The starting design is a 63-residue minibinder with three helices, set against Endonuclease I from Oceanospirillaceae.

Target sequence: MNYLGLKSACLITLGIFTSLHSVADGQTKIDDPKKASNDIFWDEIYSQGGESFFCKQPFEGKTRRIIAGHVYNTQLMIDFYNCGTKSRCRRSNTDYKFAASDLHNIYPVTPRVELNRRNSRYAELPSSKDQFPNLNCSYKSNFQTVEPADDIKGNIARIIFYMHDAYDLPILDGVYMLMEWNEKDPVDQAERDRNILVEKIQGNRNRFIDNPHAVKDIEMKVNK

Starting binder sequence: SEELRRAQADWARINELVDEIYDRGLDDEVDWDRVFEILDENGDAATVARLERILEEADRRAR

All structures and binding effects here are computed estimates that only experiments could confirm.

On the binder's first helix, Leu4, Ala7, Gln8 and Trp11 gather around the target's Phe143, and Trp11 also meets Asn142 and hydrogen-bonds to the backbone of Asn116. Further along, binder Val18, Asp19 and Tyr22 surround target Arg112. The loop that follows reaches the target's Arg64 and Arg65. On the second helix, Trp32 and Phe36 cover a patch formed by the target's Ile67, Pro111, Glu114 and Leu115, while Glu37 pairs with target Lys34, and Asp40 with target Lys86 and Arg118.

Each design edits the parent sequence, meaning the best one so far, and is compared with it. All edits are to the binder.

## Design 1: position 28

Asp28→Glu, in the loop after the first helix, ranks about level with the parent sequence. Both acids lie against target Arg65 and form a salt bridge with it. The longer glutamate comes with an added backbone hydrogen bond to target Arg64, but this brings no evident benefit, and Asp28 stays.

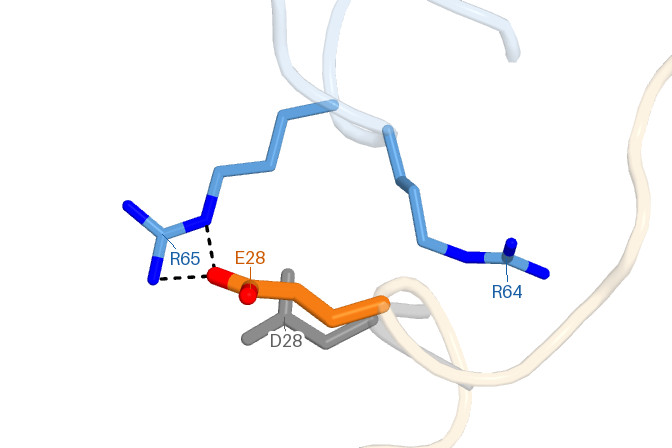
Asp28→Glu beside target Arg64 and Arg65, with the old side chain in gray, the new one in orange and target residues in blue. These views use one predicted model apiece and draw its polar contacts as dashes; the text follows the consensus of the predictions, so the two can differ.

## Design 2: positions 35 and 36

With Val35→Leu and Phe36→Tyr in the second helix, the design is expected to be a much weaker binder. Leu35 makes fuller contact with target Leu115 than valine does, and Tyr36 keeps the phenylalanine's partners, Ile67, Glu114 and Leu115. The losses lie elsewhere: binder Trp11 gives up its hydrogen bond to target Asn116, and binder Asp28 lets go of Arg65. Extra bulk may disturb how the binder seats, though neither edit can be blamed individually. Both are dropped.

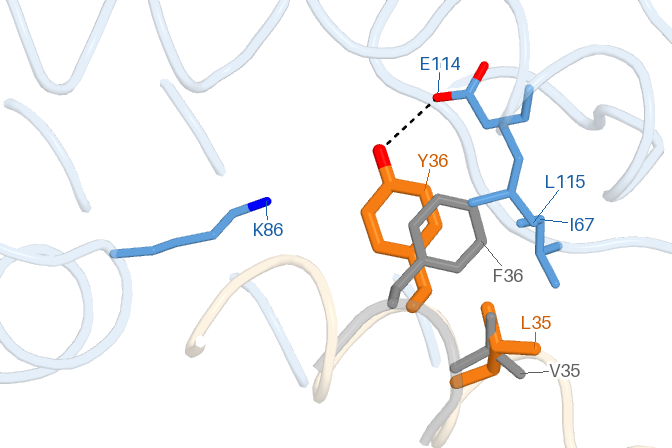
Val35→Leu and Phe36→Tyr, with target Ile67, Lys86, Glu114 and Leu115.

## Design 3: positions 22 and 35

Tyr22→Lys together with Val35→Tyr ranks far lower. Tyr22, late in the first helix, lies against target Arg112 and hydrogen-bonds to its backbone. Lysine only grazes that arginine and brings a like charge near it. Tyr35 does settle against target Leu115, and binder Leu39 and Asp44 pick up target Arg118 as Asp40 loses it. Losing the ring at 22 is a plausible cause, but crowding at 35 could contribute too. The parent sequence stands.

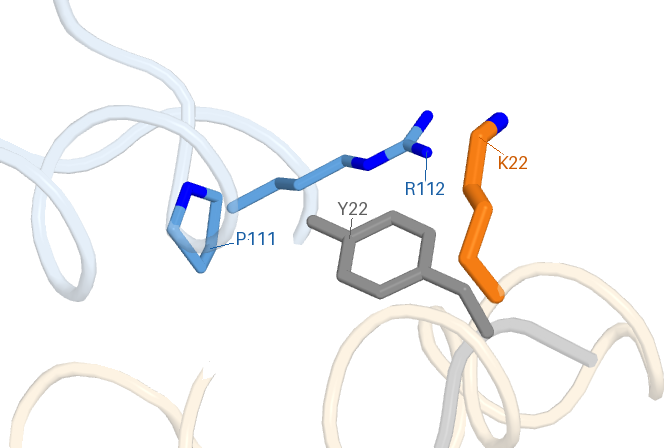
Tyr22→Lys, with target Pro111 and Arg112.

## Design 4: position 7

Ala7→Leu is expected to make little difference. Either side chain rests against target Phe143 from the first helix. A larger hydrophobic group might seem a natural match for that ring, but it finds no additional partner, so alanine is retained.

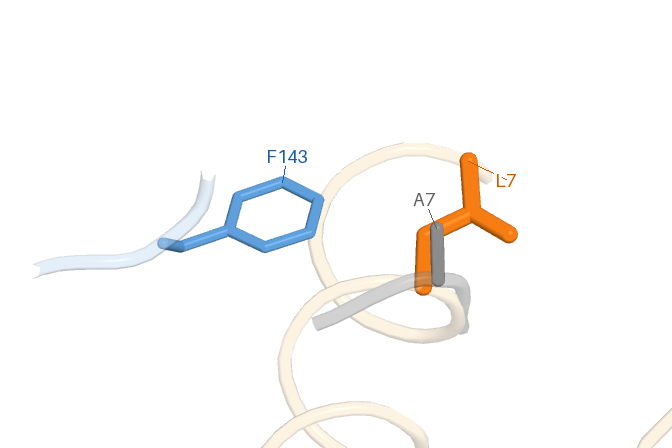
Ala7→Leu next to target Phe143.

## Design 5: position 22

On its own, Tyr22→Glu is expected to hurt badly. Although an acid could in principle pair with target Arg112, Glu22 makes no lasting contact, and both the ring's packing and its hydrogen bond disappear. The whole binder shifts. Leu4, Ala7 and Gln8 leave target Phe143, while Trp32, Phe36 and Glu37 find new contacts with target Ile67, Arg118 and Arg90, respectively. This suggests that the tyrosine helps hold the first helix in place in a way neither charged replacement can. Tyr22 is kept.

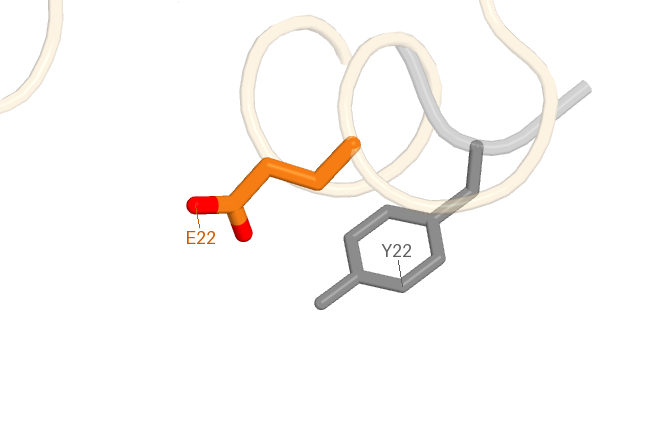
Tyr22→Glu, with the old binder laid onto the new pose and no target residue near enough to draw.

## Design 6: positions 36 and 53

The pairing of Phe36→Val and Arg53→Glu ranks higher. Valine only brushes target Ile67 and Leu115, where phenylalanine lies firmly against both and against Glu114. Position 53, on the third helix, stays clear of the target with either residue. Elsewhere, binder Glu37 gains a salt bridge to target Arg90, and Asp28 loses its packing against Arg65.

A smaller residue at 36 may let the second helix settle more comfortably, and a more negative binder may suit this basic surface. The contacts do not decide between these readings, and the credit belongs to the pair. This becomes the parent sequence.

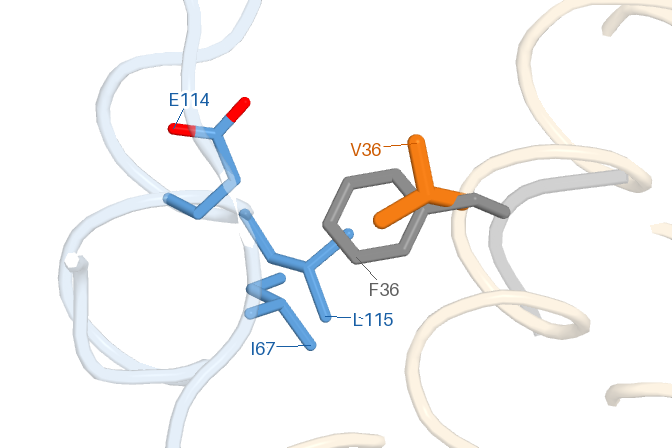
Phe36→Val, with target Ile67, Glu114 and Leu115.

## Design 7: positions 37 and 40

A far weaker binder is expected from Glu37→Phe combined with Asp40→Gly. In the parent sequence, these second-helix acids face a cluster of positive charge: Glu37 pairs with target Lys34 and Arg90, and Asp40 with Lys86 and Arg118. Phe37 merely skims Ser87 and Arg90, and Gly40 reaches nothing. Losing the salt bridges is the likely cause, and glycine may also loosen the helix, though the share of each edit is unknown. Both acids remain.

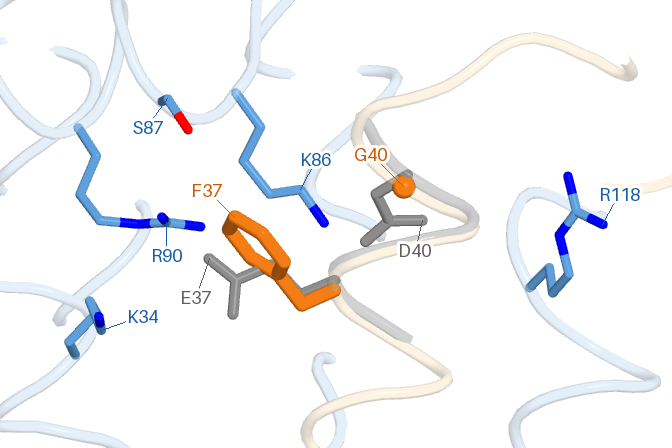
Glu37→Phe and Asp40→Gly, with target Lys34, Lys86, Ser87, Arg90 and Arg118.

## Design 8: position 8

Gln8→Lys leaves the ranking essentially unchanged. Lysine lies against target Phe143 as glutamine does, probably using the nonpolar stretch of its side chain. Its positive charge picks up no partner, and the edit is not carried forward.

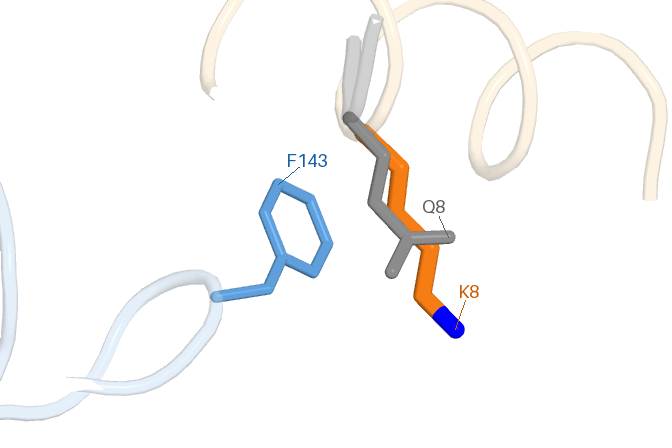
Gln8→Lys beside target Phe143.

## Design 9: position 39

Leu39→Tyr, in the second helix, is expected to help. Leucine sits at the fringe of target Leu115 and Arg118, whereas tyrosine lies against Arg118 and hydrogen-bonds to Asn119. That chemistry suits a polar rim, since the ring offers a flat surface to the arginine and the hydroxyl extends to a partner leucine cannot use.

Binder Asp28 also regains its packing against target Arg65, while Val30 loses its backbone hydrogen bond to Arg64 and Glu37 its salt bridge to Arg90. The new tyrosine contacts appear to outweigh those losses. Tyr39 joins Val36 and Glu53 in the parent sequence.

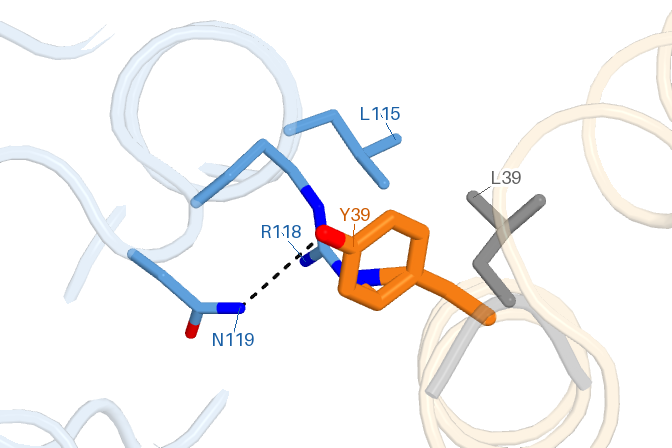
Leu39→Tyr, with target Leu115, Arg118 and Asn119.

## Design 10: positions 8 and 34

Gln8→Glu with Arg34→His ranks alongside the parent sequence. Glu8 preserves the contact with target Phe143, and position 34, in the second helix, has no stable partner on the target as either arginine or histidine. The binder becomes more negative without apparent gain, so net charge alone seems an unreliable guide. Neither edit is adopted.

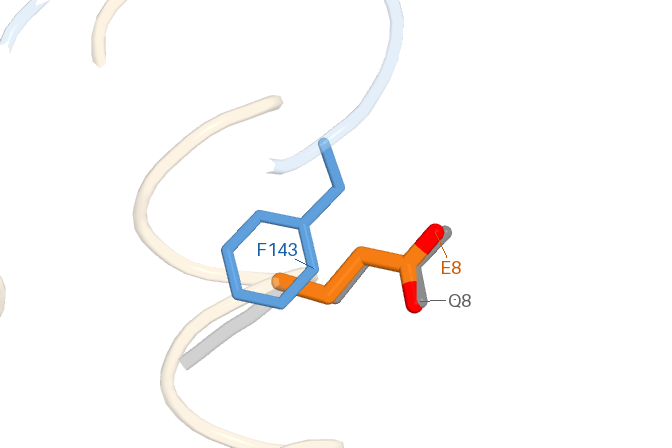
Gln8→Glu against target Phe143.

## Design 11: position 8

No real change is expected from Gln8→Ser. Even this short side chain stays in contact with target Phe143, which suggests that the contact owes more to the placement of the helix than to side-chain length. Gln8 stays.

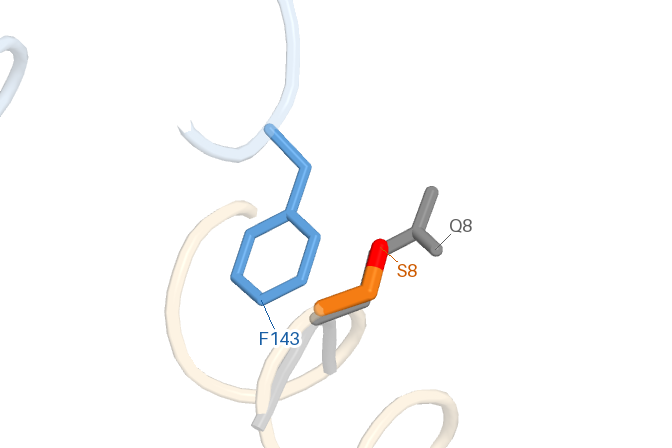
Gln8→Ser next to target Phe143.

## Design 12: position 33

Asp33→Ile, early in the second helix, is expected neither to help nor to hurt. Aspartate just grazes target Ile67, and isoleucine is similarly glancing against Ile67 and Asn38. The position seems too peripheral to bury a hydrophobic group usefully, and the edit is set aside.

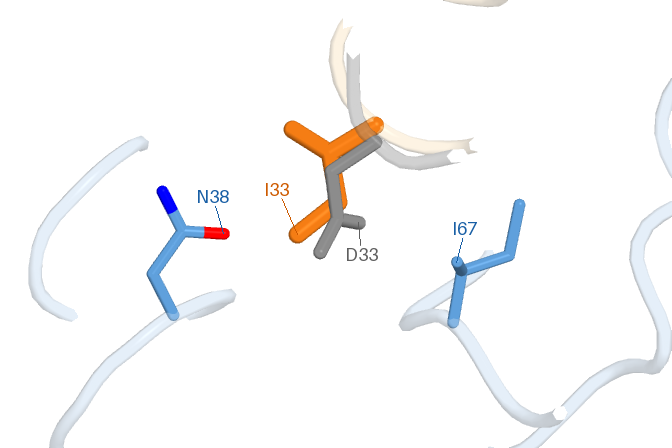
Asp33→Ile, with target Asn38 and Ile67.

## Design 13: position 8

Gln8→Glu, now alone, ranks about the same as the parent sequence. The contact with target Phe143 persists. With glutamine, lysine, serine and glutamate all faring alike, position 8 appears indifferent to charge and fairly indifferent to length. The parent sequence keeps its glutamine.

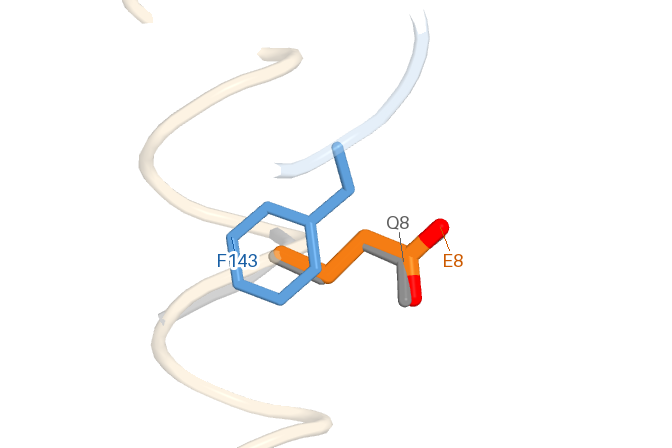
Gln8→Glu as a single edit, beside target Phe143.

## Design 14: position 3

The expected effect of Glu3→Ala is negligible. Near the start of the first helix, neither residue engages the target. Alanine generally favors helices, but any such benefit does not show here, and Glu3 is retained.

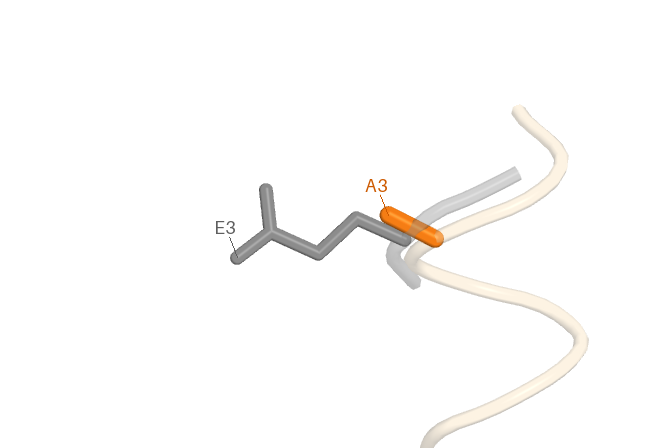
Glu3→Ala, with no target residue close enough to be drawn.

## Design 15: position 42

With Asn42→Asp, the ranking holds steady. This second-helix position is only two residues beyond Asp40, yet neither the amide nor the acid makes a persistent contact with the target. An added acid probably needs a basic partner within reach to be useful. Asn42 stays.

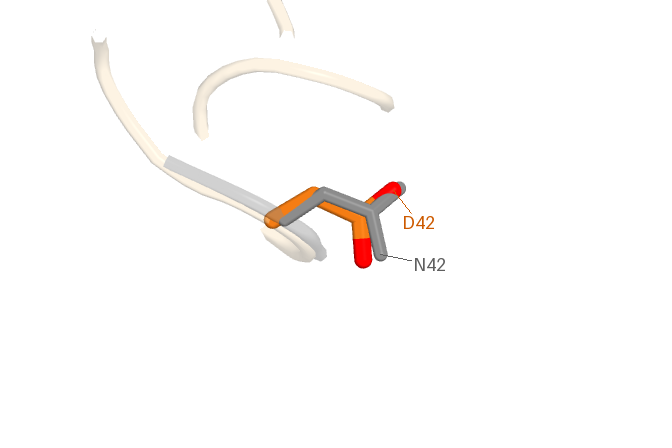
Asn42→Asp, with no target residue within drawing distance.

## Design 16: positions 4 and 56

Leu4→Glu plus Glu56→Ala is expected to bind about as well as the parent sequence. By this stage Leu4 makes only slight contact with target Phe143, and glutamate does likewise. Position 56, on the third helix, is away from the interface in both versions. Little changes at the target surface, and neither edit is taken up.

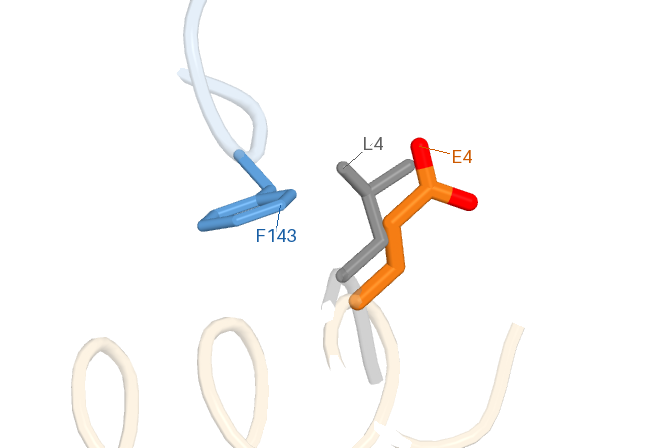
Leu4→Glu near target Phe143.

## Design 17: positions 4 and 18

Combining Leu4→Glu with Val18→Ala gives a comparable ranking. Glu4 again only brushes target Phe143. In the first helix, Val18 rests against target Arg112, whereas alanine just skims Arg112 and Leu115. Binder Ile14, one turn away, comes into contact with Leu115 and may make up for the smaller side chain. The parent sequence is unchanged.

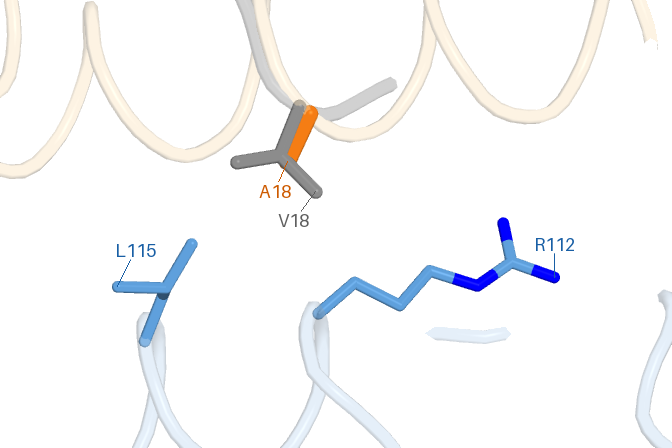
Val18→Ala, with target Arg112 and Leu115.

## The resulting binder

The best overall is design 9, which carries Phe36→Val, Leu39→Tyr and Arg53→Glu. It ranks far higher than the starting design, and its interface is predicted with confidence.

Final binder sequence: SEELRRAQADWARINELVDEIYDRGLDDEVDWDRVVEIYDENGDAATVARLEEILEEADRRAR

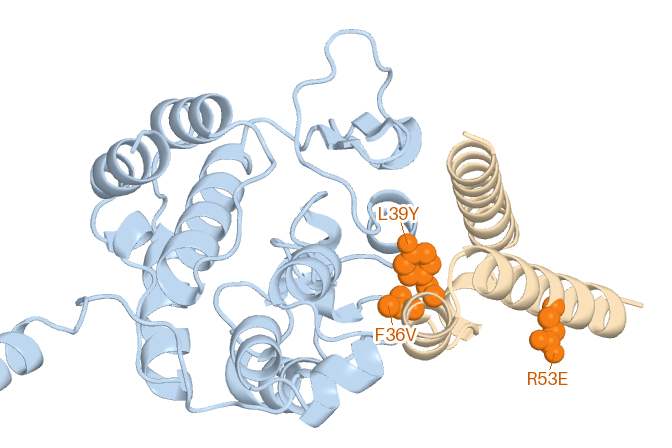
The whole final complex, with the target in pale blue, the binder in pale orange and the side chains that differ from the start as orange spheres.

## What this target wants

The predictions favor a binder that meets the target's arginines and lysines with aromatic rings and well-placed acids. On the first helix, that means tyrosine at 22 against target Arg112, with Asp19 supplying the salt bridge. Trp11 spans target Asn142 and Phe143 and, like binder Asn15, hydrogen-bonds to Asn116, while binder Trp32 covers target Pro111 and Leu115. These tryptophans look central in the models, although neither is tested by an edit.

In the loop, either acid at 28 serves target Arg65, and the backbone of binder Glu29 meets Arg64. On the second helix, the predictions favor tyrosine at 39 for target Arg118 and Asn119, and acids at 37 and 40 for Lys34, Lys86 and Arg118, with binder Glu41 reaching Arg90 in the final model. Compact valines at 35 and 36 are the best-supported choice, though the evidence comes only from paired edits, including the one that brings in Glu53.

The changes to avoid are a charged residue at 22, removal of the acids at 37 and 40 together and, more tentatively, added bulk at 35 and 36. Positions 3, 4, 7, 8, 18, 33, 34, 42 and 56 accept the replacements tried with little predicted gain or loss.